Side-chain preferences of a minibinder against a Serratia fimbrial protein

The target is a fimbrial protein from Serratia, or possibly one domain of it: MKKSSAIVFTLLGLSGLAGQAQAASSGTISFSGTVTETTCDVLVNGQGANASVMLPTISTKQLSDPSTGRGRTAFKLQLKGCEGSLKYATAYFEPGSNVDSNGRLRNLGGSAKNVVLQLRDGSVADNPVIVAGDISQLANASYQNITGGTATMEYLVEYLGVGTLSAGTVVSNVVYSLHYK

The starting design is a helical minibinder of 93 residues: SLVELFKEIVKEVEKKFNTKELKELIKEGKKVFSEFLKQAEDLDMAYVNVLSFIYNFSTLDLSKEERELLKLNRKRLKKEFKKDEEEEKKAAQ

The predicted pose of the binder on its target:
């Protein structure tokens, strides 16, 4: 004797599940942020808020490995006259026309082809890459304590070859801002 | 002084790591540092030039011991910079 009637009740349950899966068409977008009076003055390498950093001359042969940066050059941001209620600061390197989708700096001002600049955190062991223009900068940042009115942040810039290289000049820039918390 | 510290670091690296690649990095580092001293004589520029020389080794496949030397030399650099900065402030008074 076969129990044919029990099979029919099992199929009815599947119809109800399909309808519920398609009903989720709404959600919540949450916005959060801070308005603050906190501010610092900035000196880059003791110059001013705007500065020039000279990289060493390197050969195209030194850049043949696209996984390895070369000509690593330090620069620092000195924060002074810090005021306000927030205790910590970091630099945020802004998106812009010189910033590619990988957070590297394009050579828009120079003649060398397939060379970009890569930023690194100079204050953390192993000097992790900074992805300019990307939110990961804030999550991974080395925040400096500014409650004493000053702080120093150290960074590195390096050449990186990203294709068939040609010799020439490298001229680039990045805009930075301070992010407080 | 940061100039004296740079000379000490170069001597230590030359003694400990005697490869052809390191000799080229040392030669380039000495050239960049010498040219920089002619153009800018402030402590901030001297500091970042010594720091840049120290970090040029991080573009090599460094051993664990070589990485520890890099960390030690960064610590020495920061201490020497602070010492020279304090001396500059006293001399300005």
């Amino acid at each position: 004797m076969k129990k044919s009637s029990a099979i029919v009740f099992t199929l009815l349950g599947l119809s109800g599940l399909a309808g519920q899966a398609q009903a989720a068409s709404s959600g919540t977008i949450s916005f959060s942020g801070t308005v603050t009076e906190t501010t610092c003055d900035v000196l880059v390498n003791g110059q001013g808020a705007n500065a020039s950093v000279m990289l060493p001359t390197i050969s195209t042969k030194q850049l043949s490995d696209p996984s390895t940066g070369r000509g690593r050059t330090a620069f620092k941001l000195q924060l002074k006259g810090c005021e306000g209620s927030l205790k910590y600061a970091t630099a945020y390197f802004e998106p812009g026309s010189n910033v590619d989708s990988n957070g590297r700096l394009r050579n828009l001002g120079g003649s060398a082809k397939n060379v970009v600049l890569q930023l690194r955190d100079g204050s953390v062991a192993d000097n992790p890459v900074i992805v300019a223009g990307d939110i990961s900068q804030l999550a991974n940042a080395s925040y400096q304590n500014i409650t004493g009115g000053t702080a120093t942040m150290e960074y590195l810039v390096e050449y990186l070859g990203v294709g068939t290289l040609s010799a020439g000049t490298v001229v680039s820039n990045v805009v930075y801002s301070l992010h407080y918390k | 002084s940061l100039v004296e510290l740079f000379k000490e670091i170069v001597k230590e690296v030359e003694k400990k790591f005697n490869t052809k690649e390191l000799k080229e990095l040392i030669k380039e580092g000495k050239k960049v540092f010498s040219e920089f001293l002619k153009q800018a004589e402030d402590l901030d520029m001297a500091y970042v030039n010594v720091l840049s020389f120290i970090y040029n080794f991080s573009t090599l496949d460094l051993s664990k011991e070589e990485r520890e030397l890099l960390k030690l030399n960064r610590k020495r650099l920061k201490k020497e910079f602070k010492k020279d900065e304090e001396e500059e402030k006293k001399a300005a008074q």

The site centres on the target strand from Thr73 to Lys76, with Gln78, Glu154 and Leu156 nearby. Target loops flank it, one carrying Asn45 to Gln47 and another Gly69 to Arg72. The binder lays its third helix across this surface, from Asp44 to Ser58. All structures and binding outcomes described here are computed predictions, and none comes from an experiment. Each candidate is made from, and compared with, the best design so far, called the working design.

The first candidate swaps binder leucine 51 to glycine and asparagine 56 to leucine, and it ranks far worse. In the starting design, Leu51 rests on target Ala74 and Asn56 hydrogen-bonds to the backbone of target Arg72. Glycine has no side chain to pack and leucine's cannot hydrogen-bond, so either swap could be costly. The candidate cannot be placed reliably on the target, leaving its new contacts unknown.

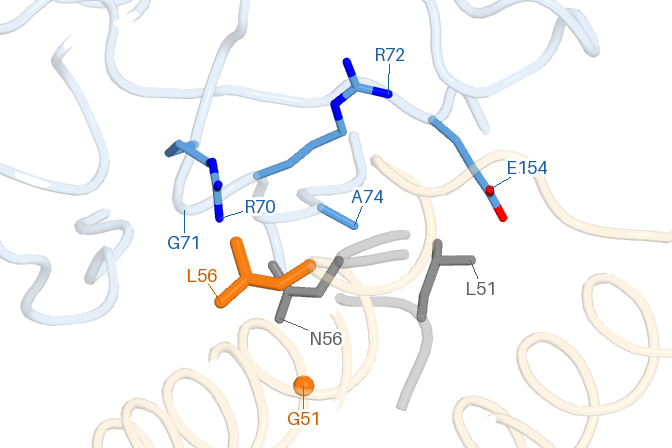
Binder leucine 51 to glycine and asparagine 56 to leucine near target Arg72 and Ala74, with old side chains gray, new ones orange and target residues blue. Each close-up shows one of several predicted models, with close polar atoms joined by dashes; the text counts only contacts that most of the models share.

Swapping arginine 74 to leucine, in the binder's fourth helix, makes predicted binding much weaker. The arginine donates a hydrogen bond to the backbone of target Gly122, which a short, nonpolar side chain cannot do. That may explain the loss, although no dependable model of the new complex emerges.

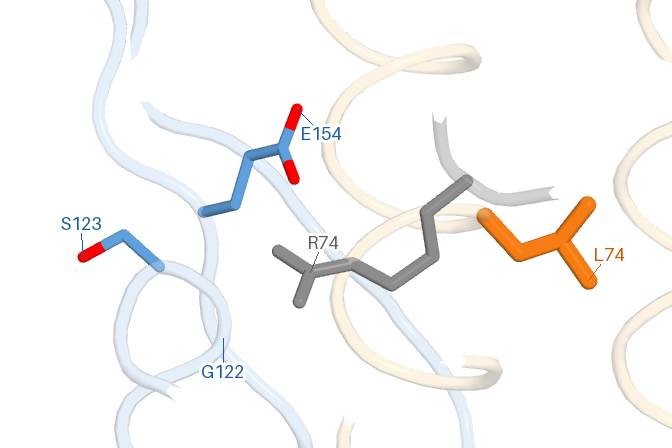
Binder arginine 74 to leucine, overlaid on the earlier pose beside target Gly122, Ser123 and Glu154.

With binder asparagine 56 to leucine as the only swap, predicted affinity decreases. The binding mode is uncertain, but losing the hydrogen bond to target Arg72 is a plausible cause. The penalty is smaller than in the first candidate, suggesting that Gly51 adds its own cost there, perhaps through lost packing or a less stable helix.

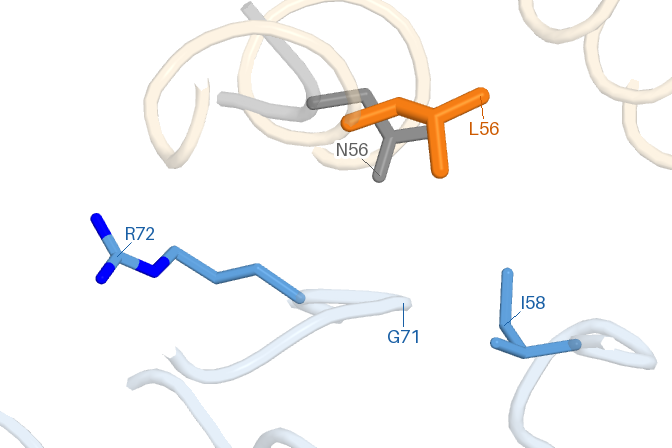
Binder asparagine 56 to leucine, with target Ile58, Gly71 and Arg72.

Binder aspartate 44 to glutamine, together with lysine 78 to serine, ranks worse. Asp44 lies against target Asn45 and Gly46, forms a salt bridge with target Lys76 and hydrogen-bonds to target Gln78, whereas binder Lys78 only grazes target Glu154. The lost negative charge is the likelier cause, but the swaps are not separated and the new arrangement is unresolved.

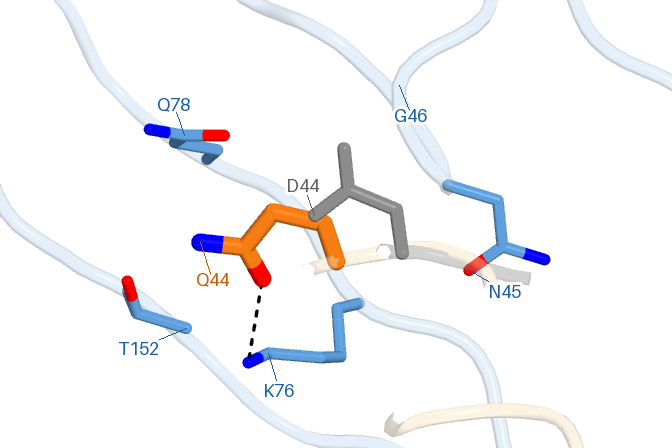
Binder aspartate 44 to glutamine among target Asn45, Gly46, Lys76 and Gln78.

Changing binder aspartate 44 to leucine brings a large predicted loss. Again no trustworthy pose results. Leucine is similar in size to aspartate but can neither pair with target Lys76 nor hydrogen-bond to target Gln78, so simply filling this space appears insufficient.

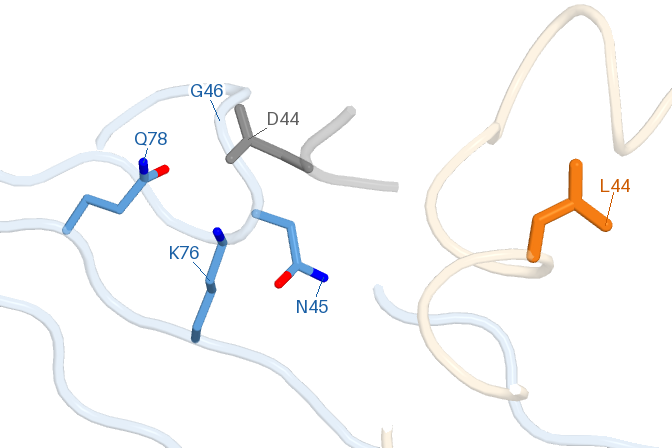
Binder aspartate 44 to leucine, superimposed on the earlier pose near target Lys76 and Gln78.

When aspartate 42, in the loop before the binder's third helix, is swapped to asparagine, predicted affinity increases greatly. Asp42 has no consistent partner, while Asn42 hydrogen-bonds to the backbone of target Asn45 and Gly46. An amide can donate hydrogen bonds where a carboxylate only accepts them, which probably lets it secure this loop. The binder's second helix also engages, with Val32 on target Pro56 and Phe36 on target Met54 and Leu55, although binder Tyr55 loses contact with target Asn127 and binder Ser58 loses its bond to target Arg72. This candidate becomes the working design.

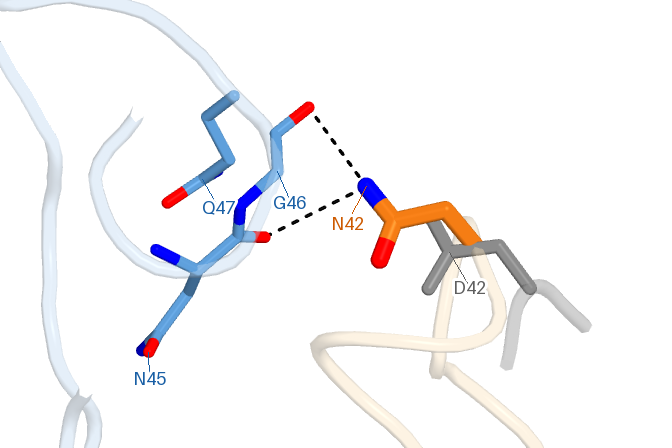
Binder aspartate 42 to asparagine beside target Asn45, Gly46 and Gln47.

Binder tyrosine 55 to threonine with asparagine 56 to glutamate is predicted to destabilize the complex severely. Tyr55 spans target Arg72 and Leu156, while threonine reaches only Leu156. Glu56 keeps the asparagine's contact with target Gly71 and hydrogen-bonds to the backbone there and at Arg72, but binder Thr59 no longer packs against that loop. The new bonds apparently fail to repay the lost packing, though neither swap can be blamed alone.

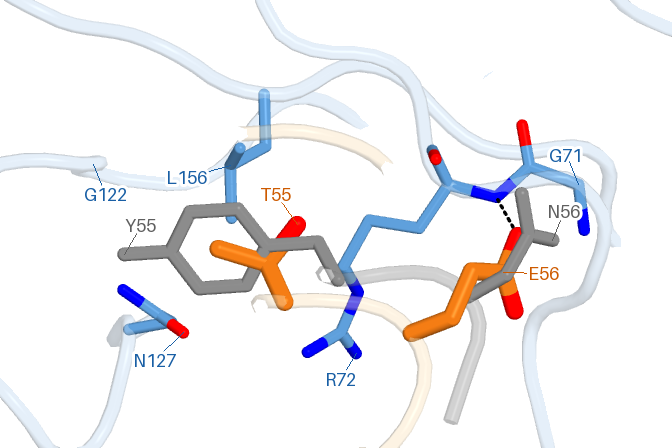
Binder tyrosine 55 to threonine and asparagine 56 to glutamate, with target Gly71, Arg72 and Leu156.

A candidate combining binder aspartate 44 to glutamate and tyrosine 55 to glutamate ranks far worse. Glu44 hydrogen-bonds to target Gln78 but, despite its charge, loses the salt bridge to target Lys76. Glu55 still meets target Arg72 but leaves Leu156, a nonpolar residue better suited to an aromatic ring. The packing of binder Thr59 disappears too, so several losses may contribute.

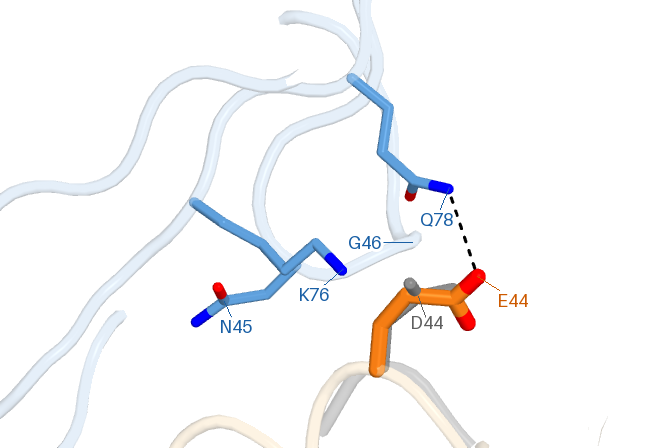
Binder aspartate 44 to glutamate near target Asn45, Gly46, Lys76 and Gln78.

Swapping leucine 60 to tyrosine, in the loop after the binder's third helix, makes predicted binding stronger. Leucine only brushes target Arg70, whereas tyrosine packs against it, plausibly because a flat ring suits the arginine side chain. Binder Thr59 exchanges its packing on Arg70 for hydrogen bonds, and binder Ser58 regains its bond to target Arg72. Tyr60 joins Asn42 in the working design.

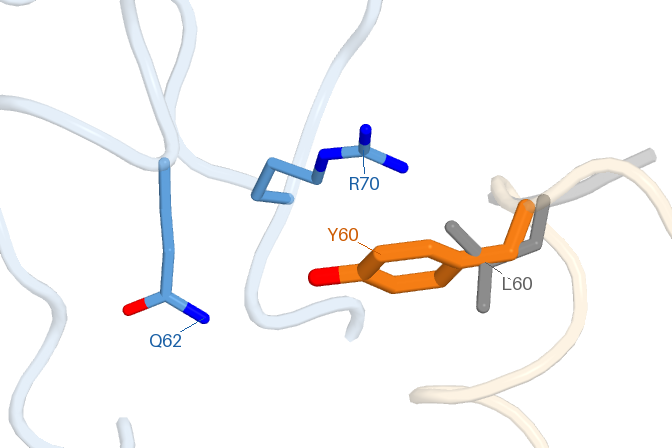
Binder leucine 60 to tyrosine, with target Gln62 and Arg70.

With binder tyrosine 60 to glutamate and glutamate 66 to glutamine, predicted affinity falls sharply. The ring that lies on target Arg70 is removed, while Glu66 has no lasting target contact to lose. Glutamate might be expected to attract arginine, yet the candidate finds no reliable placement. Charge seems a poor substitute for the ring, though the second swap could also matter.

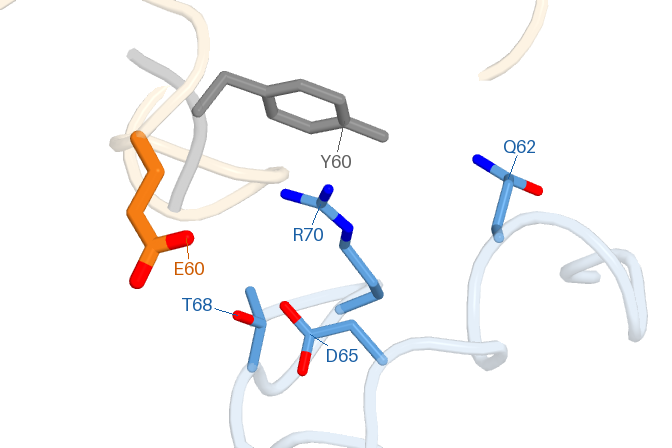
Binder tyrosine 60 to glutamate, overlaid on the earlier pose near target Gln62, Asp65, Thr68 and Arg70.

Binder tyrosine 47 to lysine produces a large predicted loss. Tyr47 lies against target Lys76 and Glu154 and hydrogen-bonds to the latter, while lysine holds neither, perhaps because it is flexible and repelled by Lys76. Binder Asn56 also loses its contacts with target Gly71 and Arg72. A new salt bridge from binder Lys78 to target Glu154 does not compensate.

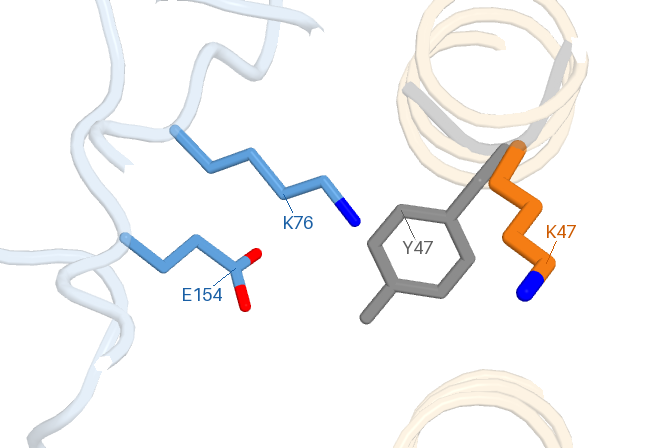
Binder tyrosine 47 to lysine beside target Lys76 and Glu154.

Changing binder tyrosine 55 to isoleucine weakens predicted binding. Isoleucine touches the same target residues, Arg72 and Leu156, and binder Arg74 gains a hydrogen bond to target Gly122, so the contacts do not explain the result. The broad ring may simply cover this surface better.

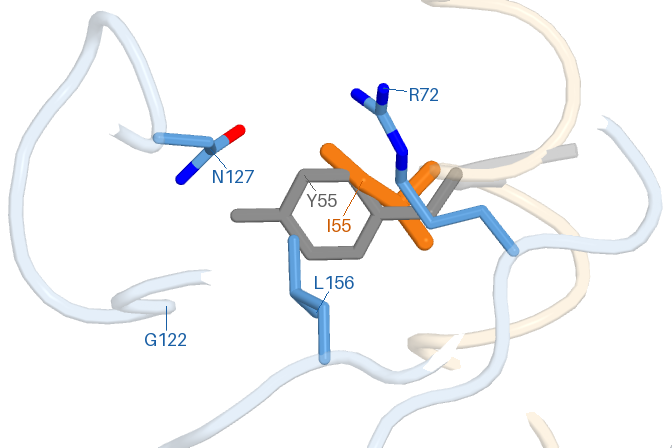
Binder tyrosine 55 to isoleucine, with target Arg72, Gly122, Asn127 and Leu156.

Pairing binder tyrosine 47 to alanine with tyrosine 60 to glutamate ranks far worse. One ring is taken from target Lys76 and Glu154 and the other from target Arg70, and the resulting complex is too uncertain to interpret. The outcome fits a role for both tyrosines without showing their shares.

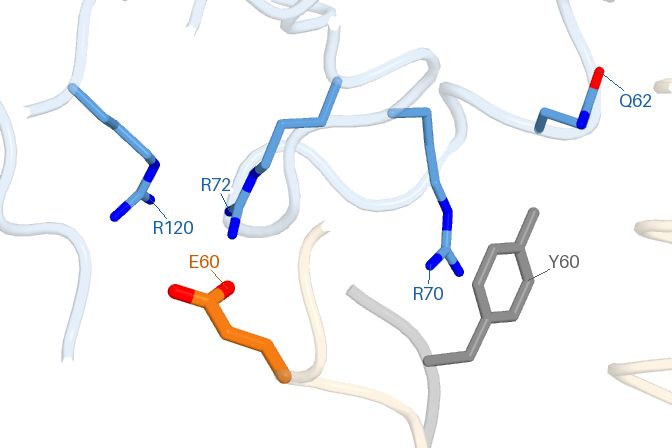
Binder tyrosine 60 to glutamate, superimposed on the earlier pose with target Gln62, Arg70, Arg72 and Arg120.

Binder aspartate 44 to glutamate with tyrosine 47 to lysine gives much weaker predicted binding. Here Glu44 preserves the salt bridge to target Lys76, but Lys47 again has no stable partner. Target Glu154 bonds instead to binder Tyr55 and Lys78. Because Lys47 alone causes a large loss, this candidate says little about Glu44.

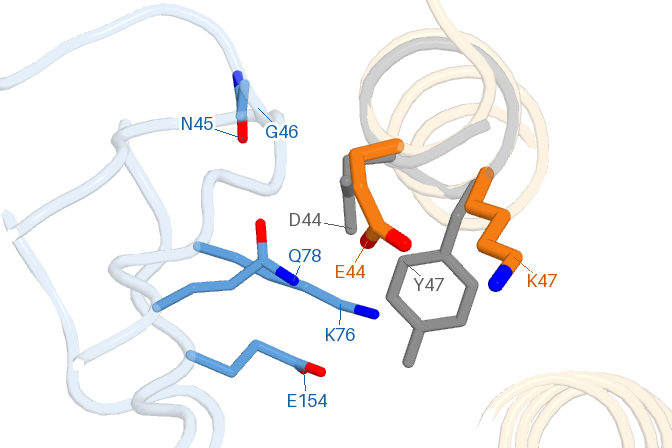
Binder aspartate 44 to glutamate and tyrosine 47 to lysine near target Lys76, Gln78 and Glu154.

Swapping binder tyrosine 47 to arginine is predicted to destabilize the complex greatly. Arginine could in principle pair with target Glu154, but it keeps none of the tyrosine's contacts. The binder shifts, and its second helix loses contacts with target Met54 and Pro56. Both long, positive side chains thus seem ill suited to a position that also faces target Lys76.

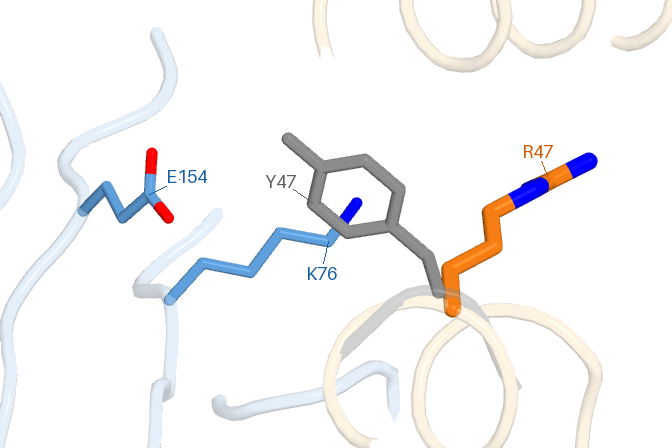
Binder tyrosine 47 to arginine, with target Lys76 and Glu154.

In the binder's second helix, valine 32 to threonine with phenylalanine 33 to tyrosine yields a predicted gain. Thr32 rests on target Pro56 as valine does. Tyr33 only skims target Pro56 and Thr73, where Phe33 packs against the proline, and binder Phe36 loses its Pro56 contact. These changes do not account for the gain, although the added hydroxyl groups may suit a partly exposed edge. Both swaps enter the working design, with neither credited separately.

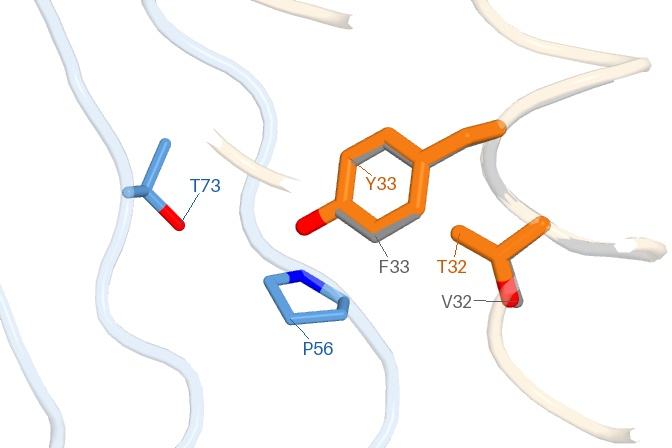
Binder valine 32 to threonine and phenylalanine 33 to tyrosine near target Pro56 and Thr73, with the old binder overlaid on the new pose.

Binder methionine 45 to glutamine leaves predicted affinity essentially unchanged. Methionine packs against target Gln47, while glutamine makes only glancing contact with target Asn45 and Gln47, suggesting that this packing contributes little. The working design keeps Met45.

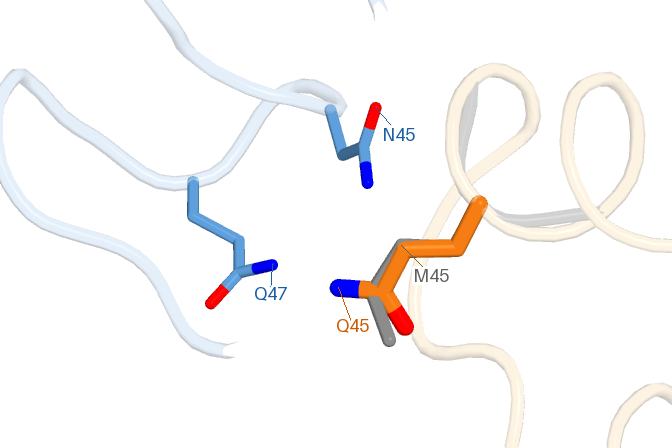
Binder methionine 45 to glutamine beside target Asn45 and Gln47.

Binder valine 48 to glutamine with asparagine 56 to serine ranks worse. Gln48 retains the valine's contacts with target Asn45 and Ala74 to Lys76, but binder Tyr47 loses its hold on target Lys76 and Glu154, possibly displaced by its longer neighbour. Ser56 hardly reaches target Arg72 and lacks the asparagine's hydrogen bond to that backbone. Either swap could be responsible, and neither is kept.

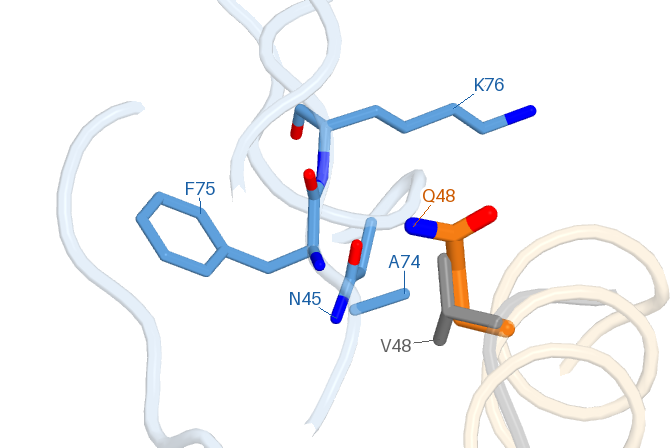
Binder valine 48 to glutamine among target Asn45, Ala74, Phe75 and Lys76.

The best design overall carries Thr32, Tyr33, Asn42 and Tyr60, and it ranks far better than the start, with a confidently predicted interface. Its sequence is: SLVELFKEIVKEVEKKFNTKELKELIKEGKKTYSEFLKQAENLDMAYVNVLSFIYNFSTYDLSKEERELLKLNRKRLKKEFKKDEEEEKKAAQ

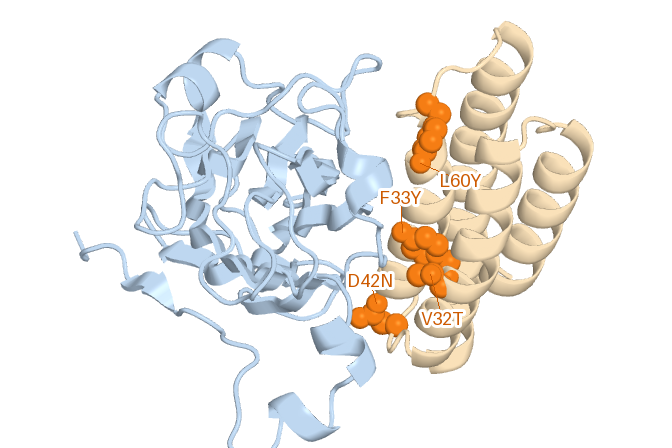
The final complex, with the target pale blue, the binder pale orange and side chains that differ from the start shown as orange spheres.

The predictions favor a binder helix laid across the target's strands and held by a loop at each end. At one end, they prefer a neutral amide at binder position 42, bonding to the backbone of target Asn45 and Gly46, and aspartate at position 44, paired with target Lys76. They also favor three binder tyrosines: Tyr47 on target Lys76 and Glu154, Tyr55 on target Arg72 and Leu156, and, at the far end, Tyr60 on target Arg70, with a hydrogen bond to target Gln62.

Between the ends, the preferred binder keeps nonpolar Val48 and Leu51 over target Ala74, though both are tested only in paired swaps, and Asn56 bonded to the backbone of target Arg72. Binder Arg74 is worth retaining even though its bond to target Gly122 is absent from the final model. Binder Thr32 and Tyr33 are favored as a pair, and position 45 tolerates glutamine. The predictions disfavor leucine at binder positions 44, 56 and 74, lysine or arginine at 47, and smaller side chains at 55. Although the site is rich in charged residues, every candidate that trades an interface tyrosine for a charged side chain ranks far worse.